# Mutating a minibinder against a C-type lectin domain

The target was a C-type lectin domain-containing protein from Otophysi.

Target sequence: MWISATFILFALALNRVVESRSEPIGRRCPAGWEKFGTQCFKFFSESKTWADAEKHCVDLGGNLASVHSDLTHTFLKNFVKKQSSSPTQSWIGAHDAPKAFVWFWSDGSMFEYSDWHTGEPNNGANAERCVEMGYGDEKRWNDARCENRLPYVCHKMARMEI

Starting minibinder: LSPIERGLLALYAKAKQQKEEAAKSGSPRGKRRVELYQILMNGSQRNLARAAKARKDGIAGLPRTQRDLEDRYATYKSYLAYTESQ

The predicted pose of the binder on its target:
């Protein structure tokens, strides 16, 4: 294994910014929530309609989870799999209830990342307004009837600890 | 380069190094770690481009843009820690 001193010094110089104390130390999540990035996540195995799931997340101080990257999505799929002992279709916070194929996150964040299963979104029977993850053999996103009952993932901001 | 751009370059370099180390193993764990580090490399490149564009467009200092870039960077640091634990 050959690693040049020049590459090591260059990597260390770049890594100084990464290893700096630029990020808040002590961001916390309540007991039972998993911290990832600036957010706390919690999986609920009790199946609810999308609206009831969102209401429950709101009552807990958050929303149904929004997903903005492959990294968070990969984490969440594995997180749900561990929590439920299997890959599990779960509600996330995306919907197009106001207008078909115009996607919103319930937490108000910008919708620009997606991971639709092949052939999705298809707005089946003109009635699929809500989004689940873990769908199909690809374990990706599907638009589904909001009245379906599924397990779900909530998220909320991790708080600075004083 | 901005501090976030420098951080993303460092994450990419770290992910590439760790992917190469994991690839030396033929084990299922090693193959899974290769995939996880590839995701971090790809994401770091996309977000480096995002941060560079914001700087070139003169919008990197806007509060919304800065918060978005910082949140994404925090996500990538969390993902590296997650991957190292696998």
């Amino acid at each position: 294994m050959w690693i040049s001193a020049t590459f090591i010094l260059f990597a260390l110089a770049l890594n100084r910014v990464v290893e700096s104390r630029s990020e808040p130390i002590g961001r916390r999540c309540p007991a039972g929530w998993e911290k990832f990035g600036t957010q706390c996540f919690k999986f609920f195995s009790e199946s609810k309609t999308w609206a009831d799931a969102e209401k429950h997340c709101v009552d807990l101080g958050g929303n149904l989870a929004s997903v903005h990257s492959d990294l968070t999505h990969t984490f969440l799929k594995n997180f749900v799999k561990k929590q439920s002992s299997s890959p599990t279709q779960s509600w996330i916070g995306a919907h197009d209830a106001p207008k078909a194929f115009v996607w919103f996150w319930s937490d108000g964040s910008m919708f620009e990342y997606s991971d639709w299963h092949t052939g999705e979104p298809n707005n089946g029977a003109n009635a699929e307004r809500c989004v689940e993850m873990g769908y199909g053999d690809e374990k990706r996103w599907n638009d589904a009837r909001c009245e379906n009952r599924l397990p779900y993932v909530c998220h909320k901001m991790a708080r600075m600890e004083i | 380069l901005s501090p976030i751009e420098r951080g993303l370059l460092a994450l990419y370099a770290k992910a590439k190094q760790q992917k190469e180390e994991a690839a030396k193993s033929g084990s299922p764990r090693g193959k899974r770690r290769v995939e996880l580090y590839q995701i971090l490399m790809n994401g770091s490149q996309r977000n480096l481009a995002r941060a560079a564009k914001a700087r070139k467009d003169g919008i990197a200092g806007l509060p919304r843009t800065q918060r978005d870039l910082e949140d994404r960077y925090a996500t990538y640091k969390s993902y590296l820690a997650y991957t190292e634990s696998q």

All structures and binding outcomes described here were predicted by computation, not measured.

## Trial 1: Tyr79→Phe

Tyr79, in the binder's third helix, rested against target Phe36, Leu71 and Thr74. With phenylalanine in its place, the design ranked far higher and became the parent for the next trial.

Phe79 kept the same partners, so this largely nonpolar patch probably suited a ring with no hydroxyl to bury. Elsewhere, binder Leu1 and Leu48 now touched target Phe7 and Met1, respectively, and binder Gln45 hydrogen-bonded to that methionine's backbone.

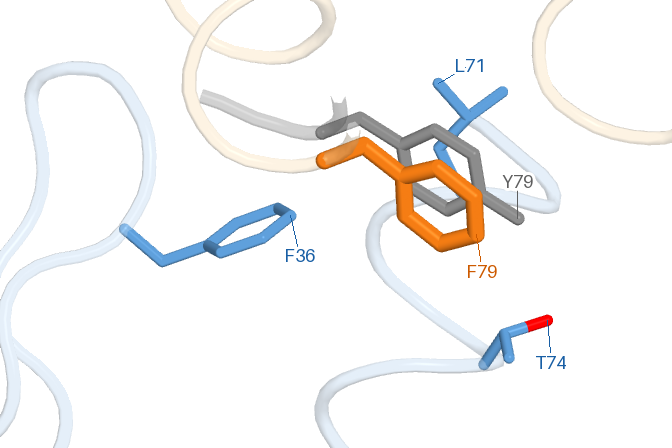
Tyr79→Phe with the old side chain in gray, the new one in orange, and target Phe36, Leu71 and Thr74 in blue. These views use one predicted model apiece and draw its polar contacts as dashes; only those that persist from model to model count as bonds in the text.

## Trial 2: Leu36→Ser/Phe79→Met

Binder Leu36, in helix 2, only grazed target Thr74, while Phe79 covered target Phe36, Leu71 and Thr74. The pair was predicted to be strongly deleterious and was dropped.

No reliable binding pose emerged. Flexible methionine may have been a poor substitute for a flat ring, or serine may have destabilized helix 2.

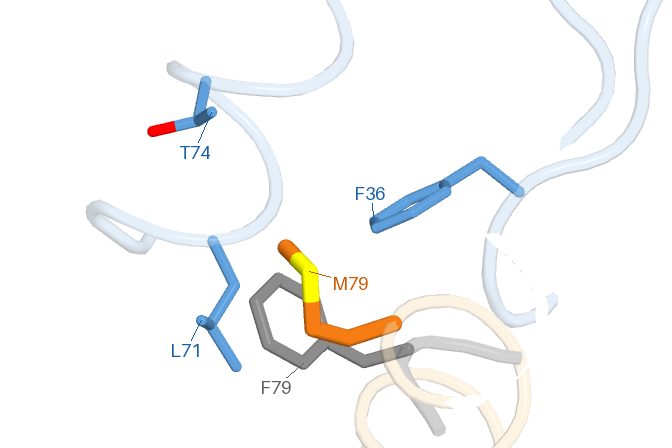
Phe79→Met beside target Phe36, Leu71 and Thr74.

## Trial 3: Arg50→His

Arg50, in binder helix 2, formed a salt bridge with target Glu112. The histidine variant ranked lower, so arginine stayed.

His50 found no lasting partner, probably because it was too short and too weakly charged to replace the bridge. Binder Thr75 gained a contact with target Leu71, while binder Leu1 and Leu9 left target Phe7.

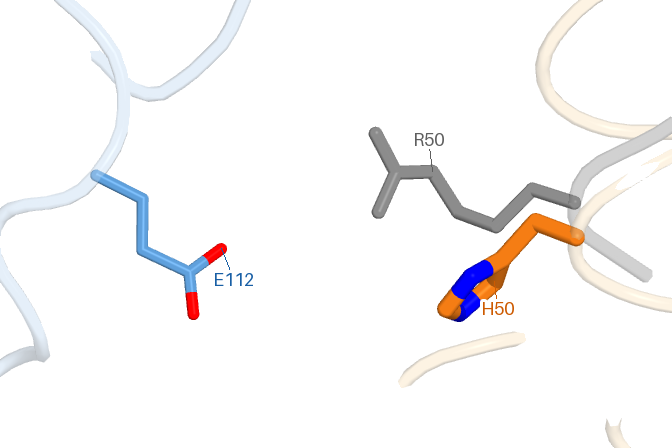
Arg50→His with target Glu112.

## Trial 4: Leu1→Gln/Tyr82→Phe

Leu1, at the binder's N-terminus, touched target Phe7. Tyr82, in helix 3, lay against target Phe75 and Asn78 and hydrogen-bonded to the latter. Together the mutations were predicted to be beneficial, and both were carried forward.

Phe82 kept both neighbors without the hydrogen bond, suggesting that packing mattered more there. Gln1 made no persistent contact, and binder Leu9, Tyr12 and Ala13 released target Phe7, Ile3 and Ile8. Neither mutation was tested alone, so the gain could not be assigned.

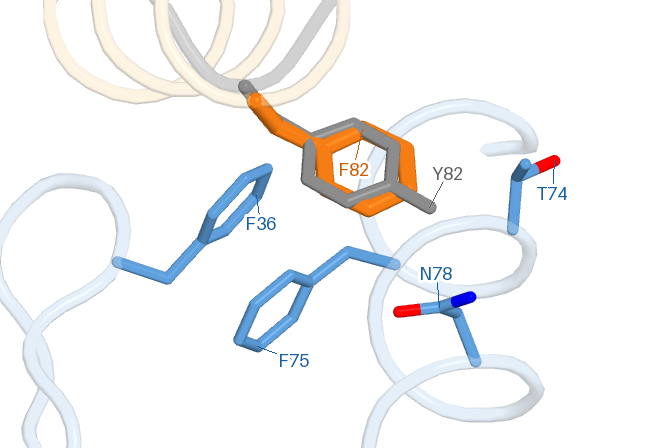
Tyr82→Phe among target Phe36, Thr74, Phe75 and Asn78.

## Trial 5: Lys14→Tyr

Lys14, in binder helix 1, had no regular contact with the target. Tyrosine there ranked lower than the parent and was not kept.

Tyr14 had no partner either, although the binder shifted on the target. The contacts did not explain this result.

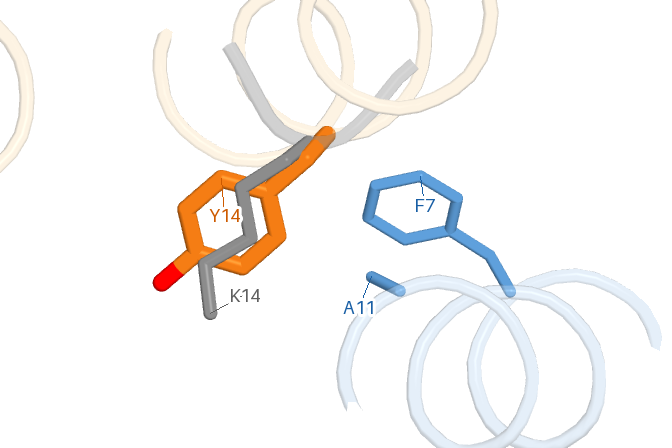
Lys14→Tyr near target Phe7 and Ala11, with the parent overlaid on the variant's pose.

## Trial 6: Ala81→Pro

Binder Ala81 sat between interface residues of helix 3 without engaging the target itself. Proline was predicted to be strongly deleterious, and the parent was retained.

Pro81 also made no stable contact, and the binder adopted another pose. Proline lacks the backbone NH that helices use for hydrogen bonding, so it probably distorted the segment carrying binder Phe79 and Phe82.

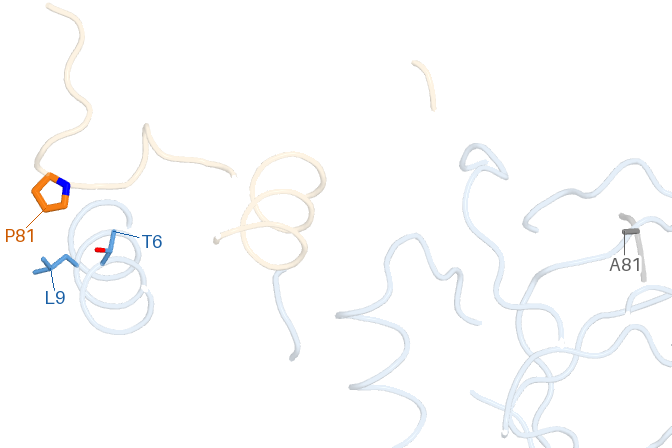
Ala81→Pro near target Thr6 and Leu9, with the parent overlaid on the variant's pose.

## Trial 7: Asp71→Phe/Tyr76→His

In binder helix 3, Asp71 touched target Thr38 and Tyr76 leaned on target Leu71. The double mutant ranked higher and became the parent.

Phe71 now met target His68. His76 kept the contact with target Leu71, and binder Thr75 joined it. Replacing a carboxylate with a ring beside the target histidine may have improved packing, but either mutation could have been responsible.

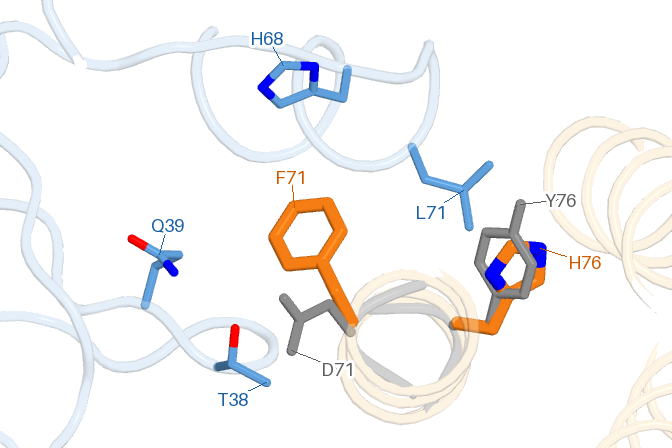
Asp71→Phe/Tyr76→His with target Thr38, Gln39, His68 and Leu71.

## Trial 8: Phe71→Tyr/Ala74→Leu

Binder Phe71 contacted target His68, and Ala74, one helical turn along, sat against target Gly37. This variant ranked far lower and was discarded.

The binder docked differently, with neither new residue settled against the target. Leucine may have fitted poorly where alanine approached the target backbone, or the added hydroxyl may have been costly to bury.

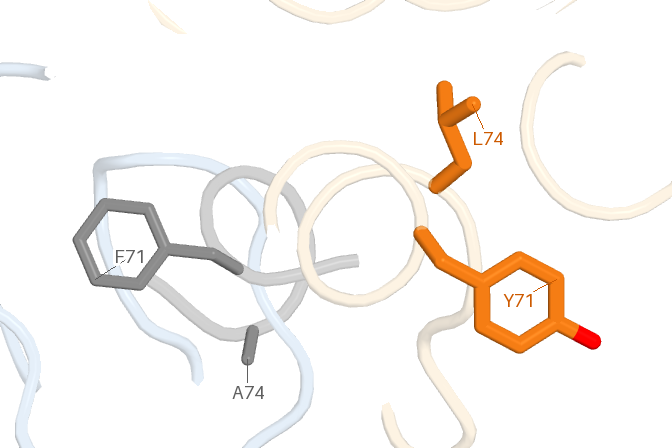
Phe71→Tyr/Ala74→Leu with the parent overlaid on the variant's pose.

## Trial 9: Arg72→Pro/His76→Tyr

From binder helix 3, Arg72 made a salt bridge to target Glu112 and His76 touched target Leu71. The predicted effect was strongly deleterious, leaving the parent unchanged.

The variant could not be placed on the target with confidence. Earlier parents had tolerated Tyr76, so proline was the likelier cause: it removed a charge and could have kinked the helix.

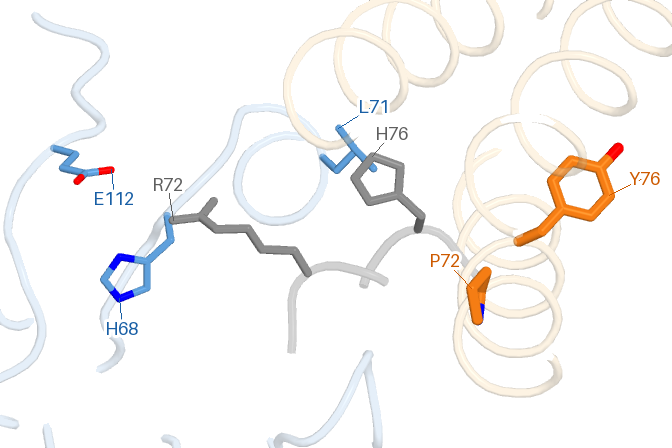
Arg72→Pro/His76→Tyr laid onto the parent's pose, with target His68, Leu71 and Glu112.

## Trial 10: Ser78→Gly/Phe79→Tyr

Ser78, in binder helix 3, touched target Phe36 and hydrogen-bonded to the backbone of target Gly37. Its neighbor Phe79 lay on target Phe36, Leu71 and Thr74. With both mutated, the design ranked far lower and was set aside.

In a different pose, Gly78 had no consistent partner, while Tyr79 touched target Gly108 and hydrogen-bonded to its backbone. Tyrosine had already ranked below phenylalanine here, and glycine probably added to the cost by removing the serine hydroxyl and loosening the helix.

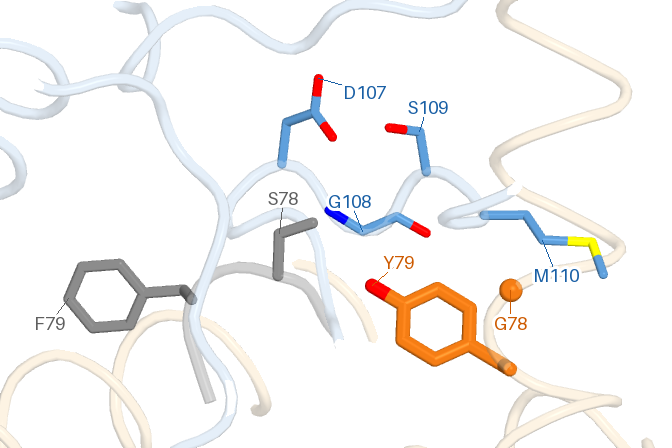
Ser78→Gly/Phe79→Tyr near target Asp107, Gly108, Ser109 and Met110, with the parent overlaid on the variant's pose.

## Trial 11: Ser78→Ala/Phe79→Leu

Binder Ser78 and Phe79 shared target Phe36, with the serine also bonding to target Gly37 and the ring reaching target Leu71 and Thr74. The aliphatic replacements were predicted to be strongly deleterious, and neither was kept.

No dependable pose was found. Alanine and leucine both favor helices, so loss of the hydrogen bond, the aromatic surface or both was a likelier explanation than unfolding.

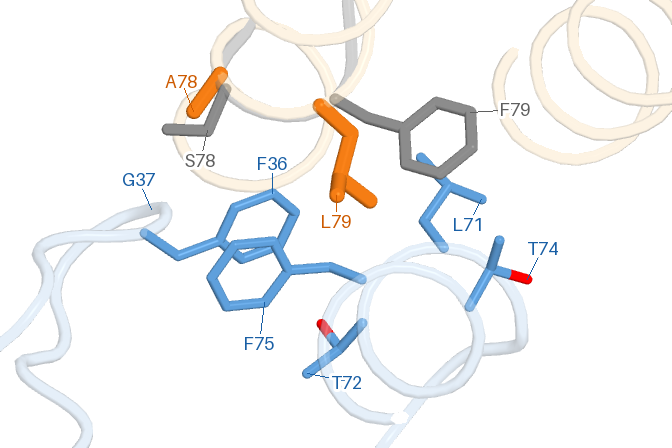
Ser78→Ala/Phe79→Leu laid onto the parent's pose, with target residues including Phe36, Gly37, Leu71 and Thr74.

## Trial 12: Arg46→Glu/Phe82→Leu

Arg46, in binder helix 2, formed a salt bridge with target Asp70, and Phe82 rested on target Phe75 and Asn78. The variant ranked far lower than the parent, which was retained.

Glu46 had no steady partner, while Leu82 touched target Phe36 and Phe75. Charge reversal probably turned attraction to the aspartate into repulsion, though losing the ring may also have mattered.

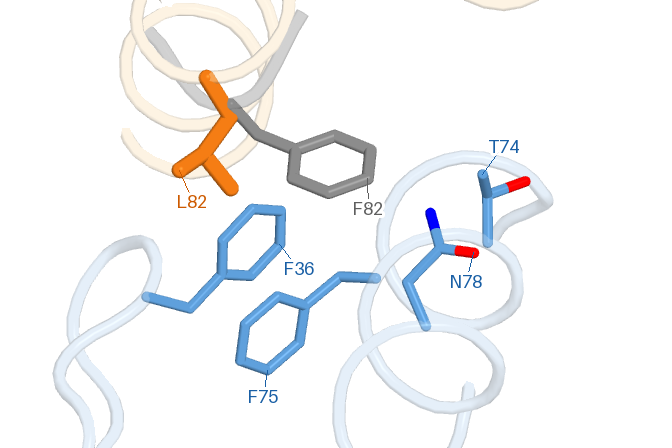
Phe82→Leu among target Phe36, Thr74, Phe75 and Asn78.

## Trial 13: Ala74→His/His76→Met

On binder helix 3, Ala74 met target Gly37 and His76 met target Leu71. This combination was predicted to be deleterious and was not adopted.

His74 reached target Gly37 and Thr38. Met76 still touched target Leu71, but binder Thr75 no longer did. A larger residue at position 74 may have nudged the helix, although methionine's share was unknown.

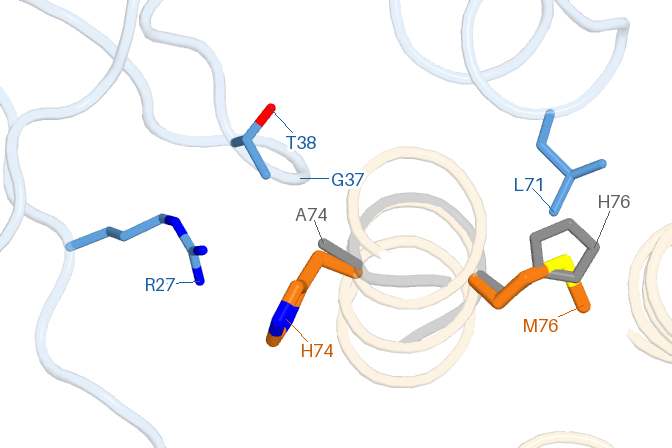
Ala74→His/His76→Met with target Arg27, Gly37, Thr38 and Leu71.

## Trial 14: Ala74→His/Ser78→Tyr

Binder Ala74 lay against target Gly37, while Ser78 hydrogen-bonded to that glycine's backbone and touched target Phe36. Enlarging both gave a design that ranked far lower, so the parent stood.

His74 contacted target Gly37 and Thr38. Tyr78 spread over target Lys35, Phe36 and Gly37, with a hydrogen bond to the lysine replacing the one to the glycine. The added contacts apparently could not make up for the close fit of small residues.

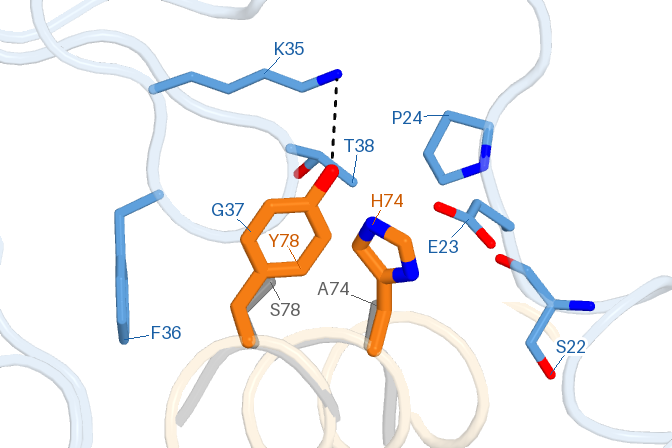
Ala74→His/Ser78→Tyr near target Lys35, Phe36, Gly37 and Thr38, with the parent overlaid on the variant's pose.

## Trial 15: Phe82→Trp

Phe82, late in binder helix 3, contacted target Phe75 and Asn78. Tryptophan was predicted to be roughly neutral, and phenylalanine stayed.

Trp82 kept both partners and added target Thr74. The site seemed to have room for a larger ring without rewarding it.

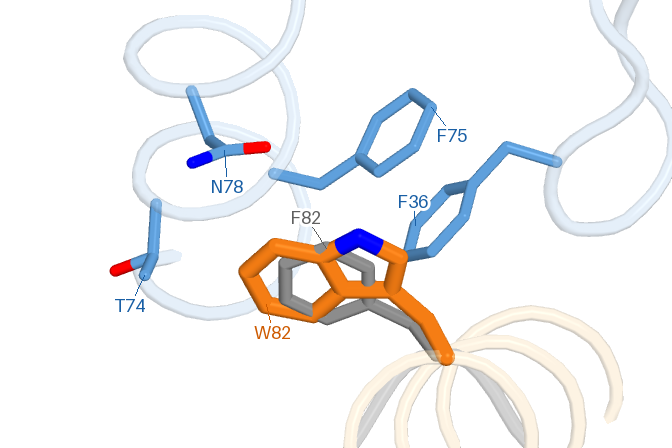
Phe82→Trp among target Phe36, Thr74, Phe75 and Asn78, with the parent overlaid on the variant's pose.

## The final design and what the predictions favor

The best design came from trial 7 and ranked far higher than the start. It carried Leu1→Gln/Asp71→Phe/Tyr76→His/Tyr79→Phe/Tyr82→Phe, and its interface was predicted with confidence.

Final sequence: QSPIERGLLALYAKAKQQKEEAAKSGSPRGKRRVELYQILMNGSQRNLARAAKARKDGIAGLPRTQRDLEFRYATHKSFLAFTESQ

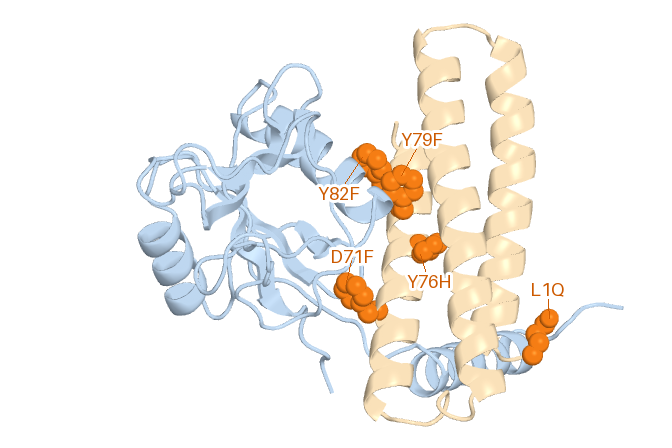
The final complex, with the target in pale blue, the binder in pale orange and the mutated side chains as orange spheres.

The predictions favored a binder whose third helix laid aromatic rings across target Phe36, Leu71, Thr74 and Phe75. The clearest preference was phenylalanine over tyrosine at binder position 79, while position 82 accepted phenylalanine or tryptophan. Binder Phe71 and His76, against target His68 and Leu71, were favored as a pair.

Beside target Gly37, the favored binder residues were small: Ala74, and Ser78 with its hydrogen bond to the target backbone. Both were varied only in double mutants. The target's acidic residues were matched by binder arginines, with Arg46 at Asp70 and Arg50 and Arg72 at Glu112. Binder Ile39, never mutated, added packing against target Asp70 and Leu71.

The predictions argued against proline in helix 3 and against giving up the salt bridges. They also disfavored combinations that removed the ring at binder position 79, stripped the hydroxyl from Ser78, or added bulk at positions 74 and 78.